# Side-chain substitutions in a nanobody directed at a blue light sensor protein

The target is the blue light sensor protein from Methylotenera.

Target sequence: MIRLLYSSQATQNITEQDIAEILEKSQKNNQEVGITGVLLYGGHLFMQVLEGPEQAVLKKYIAICEDERNSLNKIIYISYADKRMFGDWSMATIQCDQIAFQRIFDLNSRATETIAPESFRETMRDFLRRLNSAKKDH

Starting nanobody (VHH), numbered sequentially along the chain: QVQLQESGGGLVQAGGSLRLSCAASGSGSIILLMGWYRQAPGKQREFVAISLLAIPFYAGSVKGRFTISRDNAKNTVYLQMNSLEPEDTAVYYCNVFFRKKDYWGQGTQVTVSA

Folding the sequences together gives this model.
Amino acid sequence: MIRLLYSSQATQNITEQDIAEILEKSQKNNQEVGITGVLLYGGHLFMQVLEGPEQAVLKKYIAICEDERNSLNKIIYISYADKRMFGDWSMATIQCDQIAFQRIFDLNSRATETIAPESFRETMRDFLRRLNSAKKDH
Amino acid sequence: QVQLQESGGGLVQAGGSLRLSCAASGSGSIILLMGWYRQAPGKQREFVAISLLAIPFYAGSVKGRFTISRDNAKNTVYLQMNSLEPEDTAVYYCNVFFRKKDYWGQGTQVTVSA
Repeated sequence: MIRLLYSSQATQNITEQDIAEILEKSQKNNQEVGITGVLLYGGHLFMQVLEGPEQAVLKKYIAICEDERNSLNKIIYISYADKRMFGDWSMATIQCDQIAFQRIFDLNSRATETIAPESFRETMRDFLRRLNSAKKDH
Repeated sequence: QVQLQESGGGLVQAGGSLRLSCAASGSGSIILLMGWYRQAPGKQREFVAISLLAIPFYAGSVKGRFTISRDNAKNTVYLQMNSLEPEDTAVYYCNVFFRKKDYWGQGTQVTVSA
């Protein structure tokens, strides 16, 4: 199993309804192929974690890159994983403050081809904390 | 539109090595995601290895024994299979994922004798 973190940018303005429709369709597909993870967005910026079977995750990422609604797709980190970190979510969604998210996006997307393993682990713990803080909204 | 030509299968004794190759044509561009699957008699086709450009990923059962590599100029993917076991006996299929569609080669037989 692998865990992949990538960033991207929307090529046009995306509404909350657009995100809800994308998420609903993605969650059903992700359940069928065994993908779990989290999508973070703020403004036109996205960061997403995909975890699951190697072939399923990589095919999903390539299909995302081929979608004309996305641009500037970049793998931030990819590794083997022994167990899921986001297994409770077929795809959770977190709306972030645009200014704060721009900083997170820039730190992960601009400086390197990939980030260090320690930085990736810290980012994953941060994402999980954000999800757990929102969990009672179920 | 994508056509795949596999080669390199055969009969080998346990502990031996084989190298498979697969050339892709008809895509009109570099193919980002190429890989290998296998199917033993009476079993479902299973993942073996996949390469995202030069970045390799393996099934647990072959990790450390098999190596996937690519020649991007030729749209060709290779599978170096070392320390072969009888359980590796299968038809090996080249796979390409391109424009949201899977393409498959005709398969090449690998037989590992005890």

All structures and binding effects described here are computed, and none has been measured.

## CDR1 and CDR3 along the target helix

The first trial makes the substitution Arg99Phe in the binder's CDR3, and the predicted effect is strongly negative. In the starting design, which serves as the initial baseline, Arg99 forms a backbone hydrogen bond with Glu66 on a target helix. With phenylalanine, the complex can no longer be modelled with confidence. A backbone bond does not require a particular side chain, so the cause may be indirect: an aromatic ring could alter the loop or suit this acidic neighbourhood less well than a flexible, polar residue.

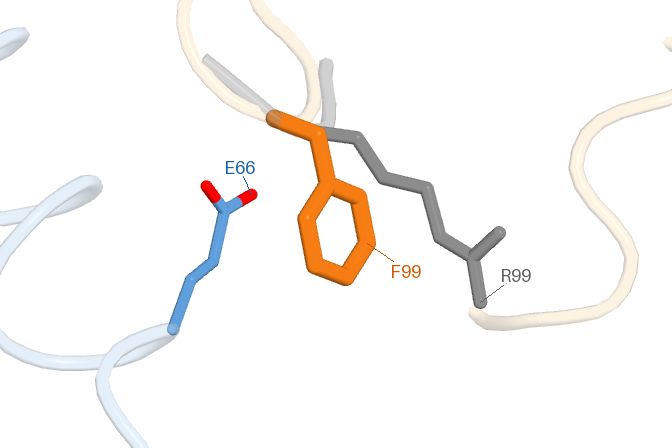
Arg99Phe beside target Glu66, with the old side chain in gray, the new one in orange and the target residue in blue. The close-ups each come from a single predicted structure, whose polar contacts are dashed; some don't hold up in repeat predictions, and the text doesn't count them.

The second trial, Leu32Lys in CDR1, is computed to be favorable. Lysine rests against target Ile62 as leucine does, presumably through the hydrocarbon part of its side chain, and binder Leu52 gains a contact with target Leu58. The binder may settle more closely onto the helix, although the contacts at position 32 do not themselves explain the gain. Lys32 enters the baseline.

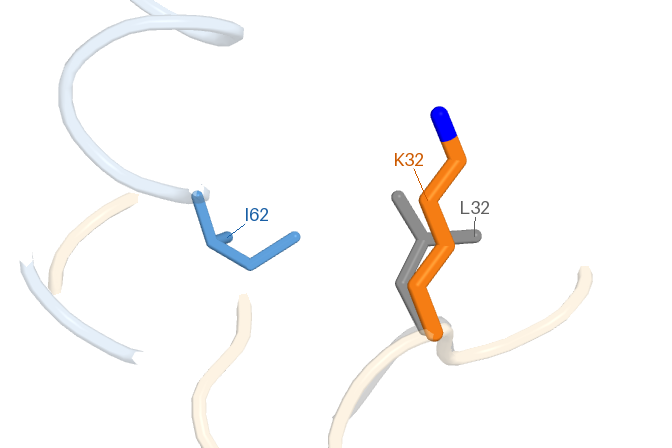
Leu32Lys beside target Ile62.

When Arg99Gln and Lys100Phe are made together in CDR3, predicted binding is essentially unchanged. Both positions keep their backbone hydrogen bonds to target Glu66, and Phe100 lies against Ala63 and Glu66 on the helix. Arginine is thus replaceable at position 99, at least in this pairing, perhaps because glutamine is also flexible and polar. Neither substitution is carried forward.

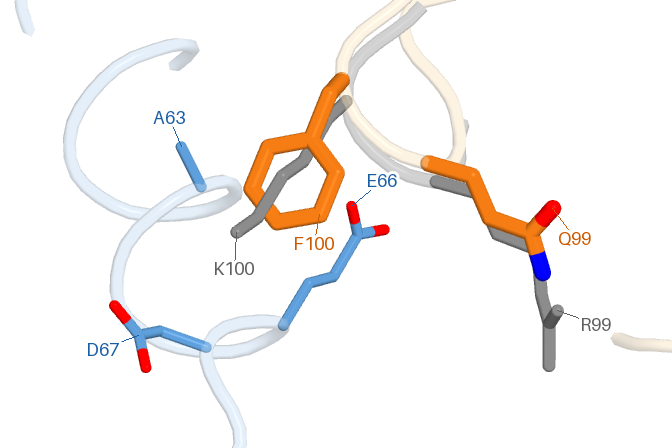
Arg99Gln and Lys100Phe with target Ala63, Glu66 and Asp67.

## CDR2 between helix and strand

The fourth trial combines Tyr58Leu in CDR2 with Asn95Phe in CDR3, and the modelled interaction gets weaker. Binder Leu58 preserves the backbone hydrogen bond to target Tyr80. Whereas Asn95 only grazes target Lys59, Phe95 leans on target Gln55, which also gains a hydrogen bond from binder Tyr37. However, binder Leu33 leaves target Ile62, and positions 99 and 100 lose their backbone bonds to Glu66. The new ring may displace CDR3, but the two substitutions are not tested separately, and both are dropped.

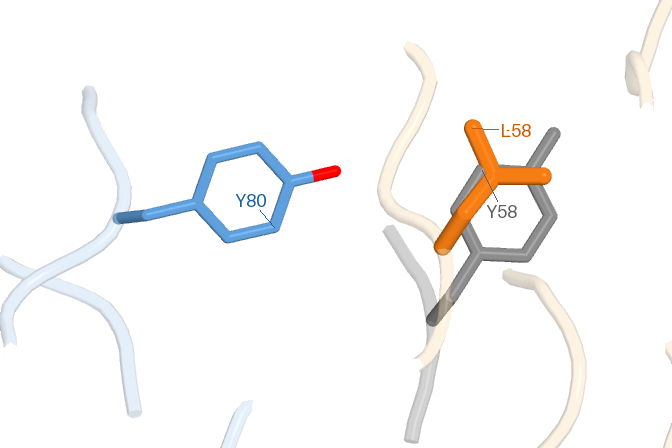
Tyr58Leu beside target Tyr80.

Ile50Thr with Pro56Ser, both in CDR2, underperforms the baseline in silico by a wide margin. Ile50 sits against target Gln55, but the smaller, more polar threonine only brushes Gln55 and Leu58 of the target. Serine gives up the faint contact of Pro56 with target Tyr80. Elsewhere, binder Tyr37, Phe47 and Phe57 lose their packing against target Gln55, Glu54 and Tyr80, respectively. This suggests a general loosening, to which either substitution could contribute, and the baseline stands.

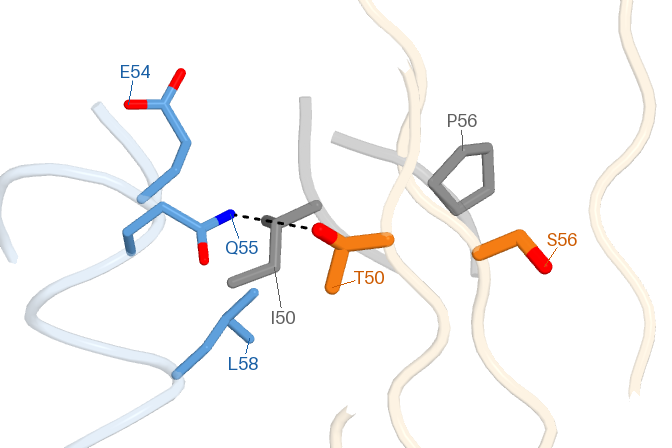
Ile50Thr and Pro56Ser with target Glu54, Gln55 and Leu58.

The sixth trial pairs Phe57Leu in CDR2 with Arg99Leu in CDR3, and predicted binding is greatly reduced. Phe57 spans the target's helix and strands, touching Ile2, Glu54, Leu58, Ile78 and Tyr80. Leucine reaches only the strand residues Ile2, Ile78 and Ser79, while Leu99 makes no lasting contact. The binder shifts, bringing its Phe47 to target Tyr80 and its Leu52 to Tyr61 and Ile75, at the expense of contacts with target Gln55, Leu58 and Lys59. Loss of the bridging ring and a hydrophobic residue at position 99 are both plausible causes, and neither change is kept.

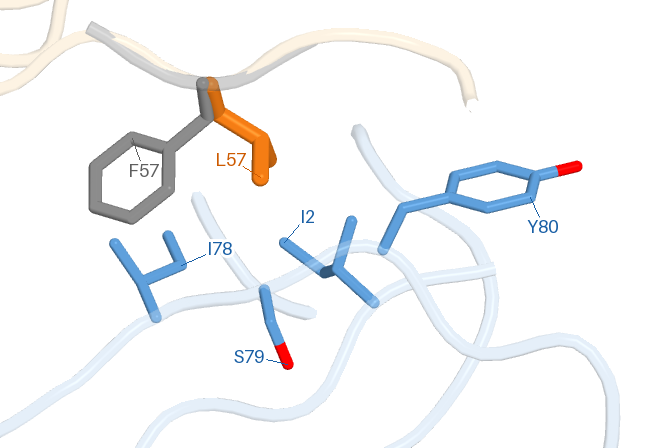
Phe57Leu with target Ile2, Ile78, Ser79 and Tyr80, the old binder laid onto the new pose.

Leu52Tyr, made alone in CDR2, has a roughly neutral predicted effect. Tyrosine retains the contacts of leucine with target Leu58 and Ile62 and extends to Tyr61 and Ile75. Meanwhile, binder Lys32 parts from Ile62, and the CDR3 backbone bonds to Glu66 disappear. There is evidently room for a ring here, but its wider coverage may be offset by those losses. The baseline keeps Leu52.

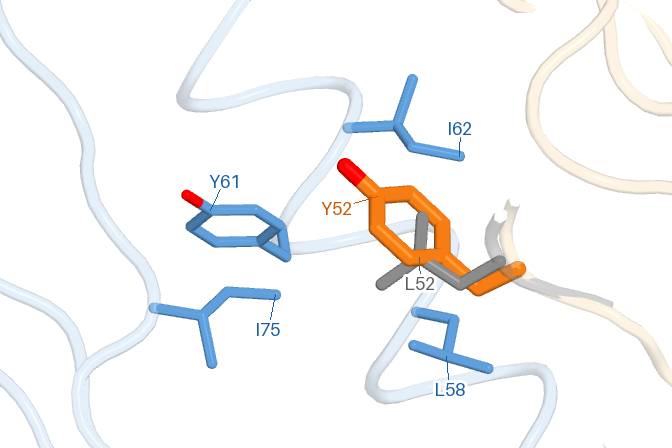
Leu52Tyr with target Leu58, Tyr61, Ile62 and Ile75.

## The hydrophobic centre and target Lys59

The eighth trial, Leu33Ala in CDR1 with Asp102Trp in CDR3, is computed to be highly unfavorable. In the baseline, Leu33 lies across target Leu58, Lys59 and Ile62, and Asp102 forms a salt bridge with Lys59. The variant has no reliable placement on the target and is discarded. Alanine is probably too short to fill the leucine's space, and tryptophan cannot supply a negative charge, but their shares of the loss are unknown.

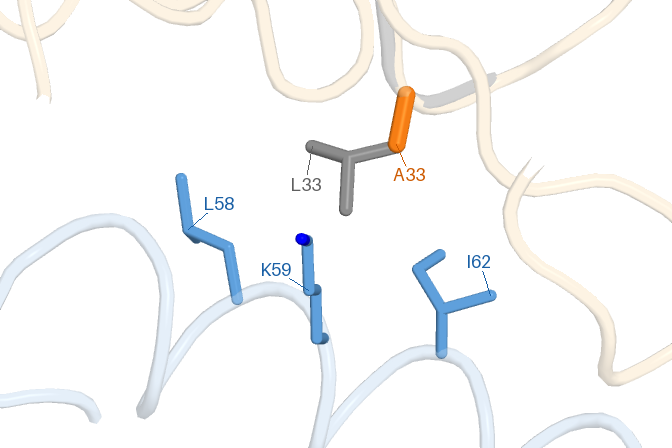
Leu33Ala with target Leu58, Lys59 and Ile62, the variant laid onto the earlier design's pose.

With Leu52Ala in CDR2 and Arg99Gly in CDR3, the modelled interaction gets much weaker. No dependable bound arrangement emerges, so only the old contacts can guide interpretation. Alanine removes most of the side chain that covers target Leu58 and Ile62, and glycine may loosen the stretch of backbone that bonds to target Glu66. Either could be enough, and the pair is set aside.

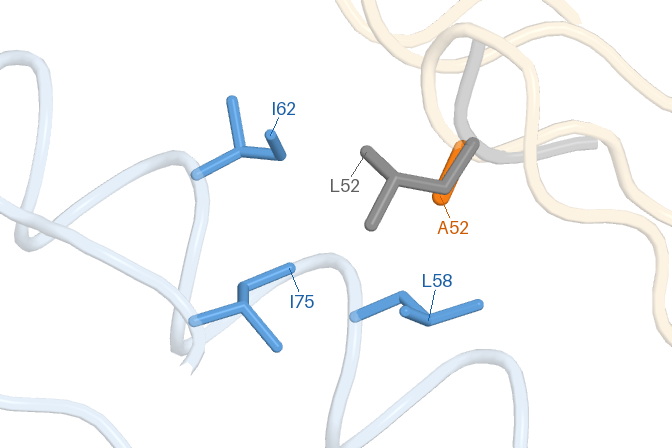
Leu52Ala with target Leu58, Ile62 and Ile75.

The tenth trial makes the adjacent CDR2 substitutions Phe57Asp and Tyr58Ser, with a large negative predicted effect. The binder's position becomes uncertain. Aspartate would put a charge where the phenyl ring meets target Ile2, Leu58 and Ile78, close to the like-charged Glu54. This seems a likelier cause than serine, which could in principle keep the backbone bond to target Tyr80, although the trial does not isolate it. The baseline is retained.

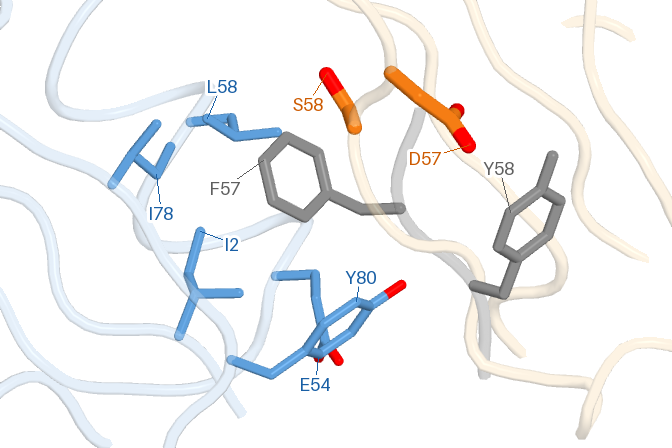
Phe57Asp and Tyr58Ser with target Ile2, Glu54, Leu58, Ile78 and Tyr80, the variant laid onto the earlier design's pose.

Leu33Phe, a single substitution in CDR1, reduces predicted binding. Phenylalanine still meets target Leu58 and Lys59 but no longer touches Ile62, and binder Phe57 loses target Tyr80. A larger hydrophobic residue therefore need not cover more of the target. The flat ring probably fits this part of the helix less well than branched leucine, which stays.

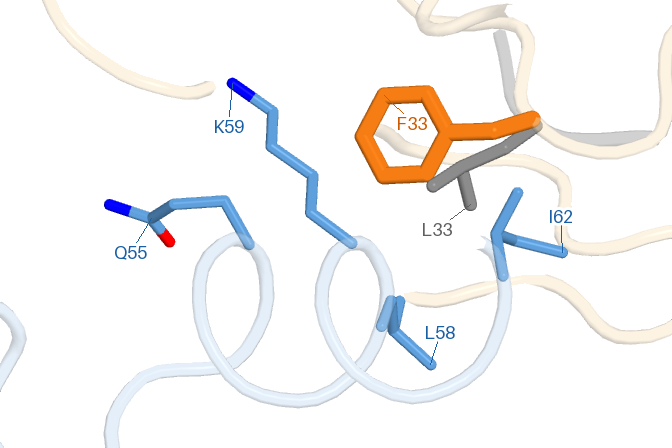
Leu33Phe with target Gln55, Leu58, Lys59 and Ile62.

The twelfth trial joins Leu33Tyr in CDR1 to Phe97Tyr in CDR3 and underperforms in silico. Tyr33 keeps the contacts of leucine, while Tyr97 holds target Lys59 and Ile62 but releases Ala63. Further away, binder Phe47 loses target Glu54, and binder Phe57 and Lys63 lose Tyr80. Since Phe57 parts from Tyr80 with either aromatic residue at position 33, extra bulk there may nudge the binder off the strand, though Tyr97 could also contribute. Neither tyrosine is adopted.

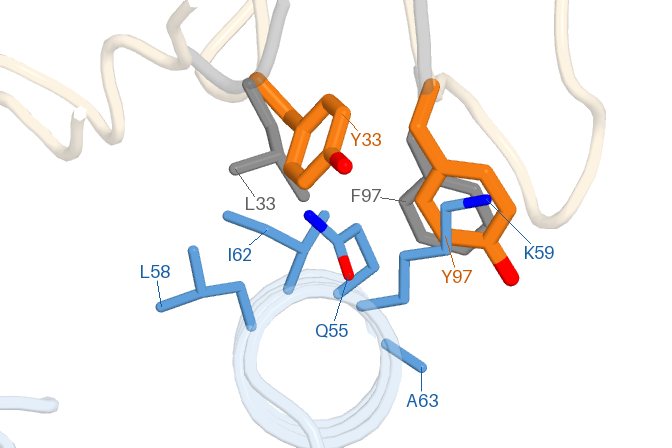
Leu33Tyr and Phe97Tyr with target Gln55, Leu58, Lys59, Ile62 and Ala63.

## The loop margins and position 52

Ser29Gly in CDR1 with Ala54Ser in CDR2 leaves predicted binding about the same. Neither binder position touches the target consistently before or after the change, which fits the neutral result of these small exchanges. The baseline remains as it is.

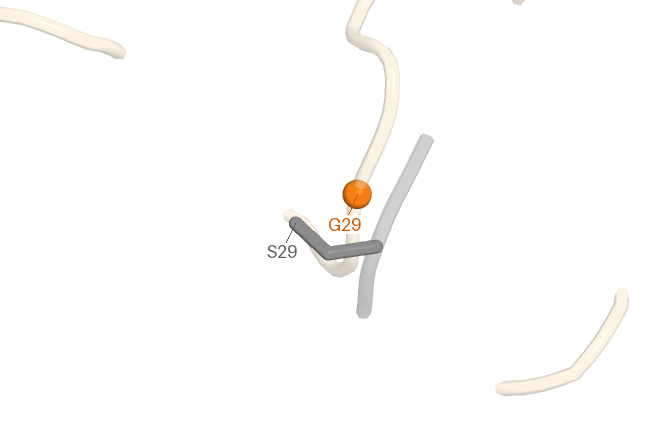
Ser29Gly, with no target residue close enough to be drawn.

For Leu52Val in CDR2 with Asp102Arg in CDR3, the predicted effect is strongly negative. The variant yields no trustworthy model of the complex and is not kept. Valine has less reach than leucine toward target Leu58 and Ile62, and arginine replaces the salt-bridge partner of target Lys59 with a like charge. Poorer packing and repulsion are both reasonable explanations.

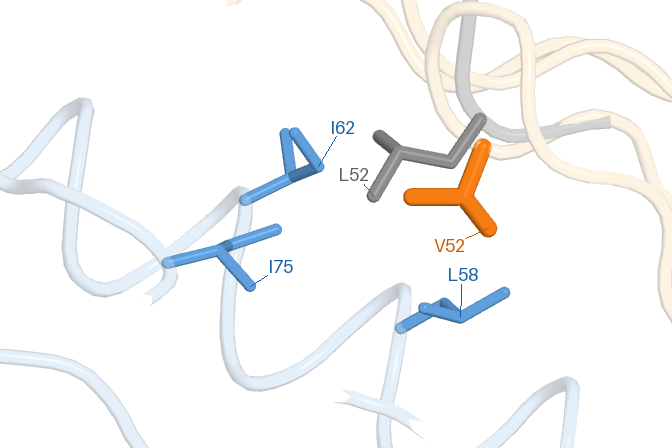
Leu52Val with target Leu58, Ile62 and Ile75, the variant laid onto the earlier design's pose.

The fifteenth trial makes Pro56Val in CDR2, and the modelled interaction gets stronger. Valine, like proline, only skims target Tyr80, and the differences lie with its neighbours. Binder Ile55 now meets target Ile78, and Phe57 gains target Ser79 while releasing Leu58. Removing the constraint of the proline ring may let the loop lie better along the target strand. Valine's preference for an extended backbone may also matter, since serine here, alongside Ile50Thr, fares poorly. Val56 joins Lys32 in the baseline.

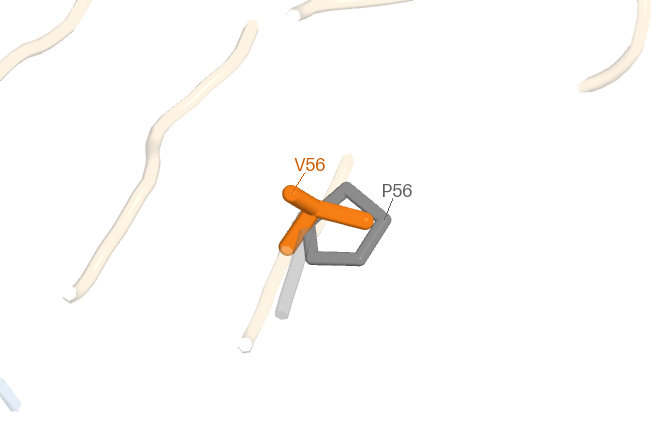
Pro56Val, with no target residue near enough to be shown.

Leu52Tyr in CDR2 with Lys100Leu in CDR3 outperforms this baseline in silico. Tyr52 adds target Ile75 to the contacts that leucine now makes with Leu58, Tyr61 and Ile62. Leu100 nestles against target Ala63 and Glu66, which lysine hardly reaches in this baseline. Binder Asn95 gains a hydrogen bond to target Gln55, while Lys32 leaves Ile62. Because Leu52Tyr alone is neutral in the seventh trial, the gain may come from Leu100, from the pairing, or from a different fit of tyrosine once Val56 is present. Both substitutions are carried forward.

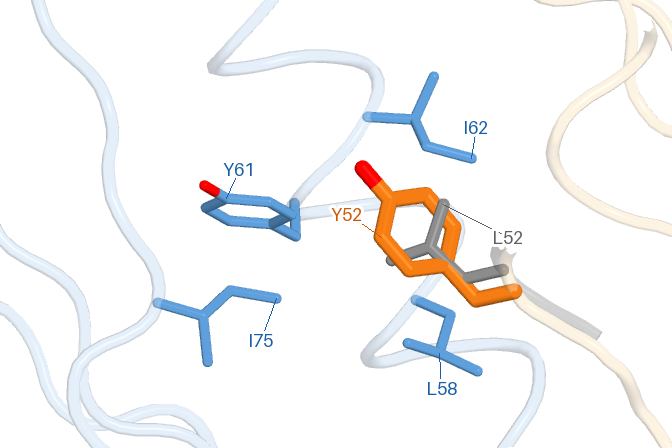
Leu52Tyr among target Leu58, Tyr61, Ile62 and Ile75.

The seventeenth trial, Tyr52Phe with Tyr58Asp in CDR2, is computed to be unfavorable. Phe52 touches the same target residues as tyrosine, and Asp58 keeps the backbone bond to target Tyr80 while adding another hydrogen bond to it. Yet binder Lys63 loses Tyr80, and Leu100 loses target Glu66. The preserved contacts at position 52 point tentatively to the removal of the Tyr58 ring, though the missing hydroxyl of Tyr52 cannot be excluded. Both substitutions are rejected.

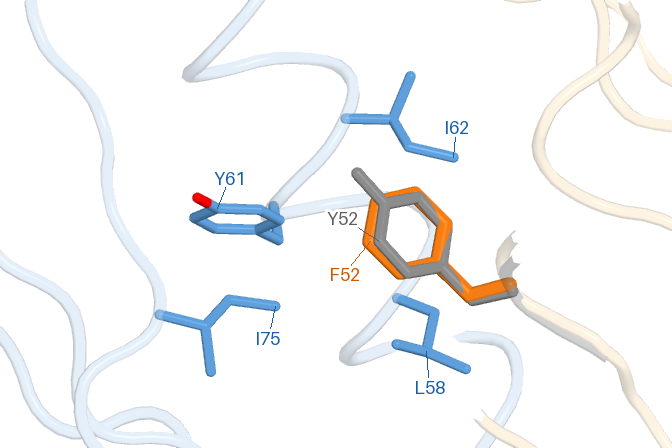
Tyr52Phe with target Leu58, Tyr61, Ile62 and Ile75.

## The interface as a whole

The best design comes from the sixteenth trial and carries Leu32Lys, Leu52Tyr, Pro56Val and Lys100Leu. Its predicted binding is greatly improved over the start, and its interface is modelled with confidence.

Final sequence: QVQLQESGGGLVQAGGSLRLSCAASGSGSIIKLMGWYRQAPGKQREFVAISYLAIVFYAGSVKGRFTISRDNAKNTVYLQMNSLEPEDTAVYYCNVFFRLKDYWGQGTQVTVSA

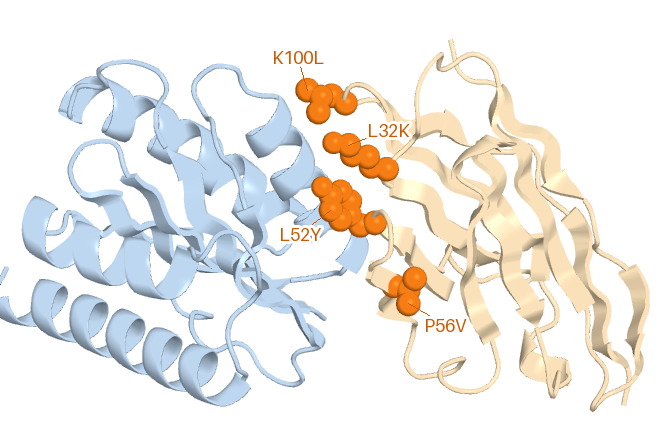
The final complex, with the target in pale blue, the binder in pale orange and side chains that differ from the start as orange spheres.

The predictions favor a binder that covers the target's helical Leu58 and Ile62 with well-fitted hydrophobic side chains: leucine at 33, isoleucine at 50, leucine or tyrosine at 52 and phenylalanine at 97. Toward the strands, they favor Phe57 against target Ile2, Ile78 and Tyr80, supported by binder Ile55, Val56 and Tyr58 and flanked by the framework residues Phe47 and Lys63. Polar partners complete the site, with binder Asp102 opposite target Lys59, and Tyr37 and Asn95 bonding to Gln55. Lysine is preferred to leucine at 32, and leucine at 100 suits the surface of target Ala63 and Glu66.

The predictions disfavor phenylalanine at binder positions 33 and 99, the latter appearing to suit a long polar residue. With less certainty, because the evidence comes from paired substitutions, they also argue against shortening the side chains at 33, 50 and 52, removing the rings at 57 and 58, or giving up the negative charge at 102.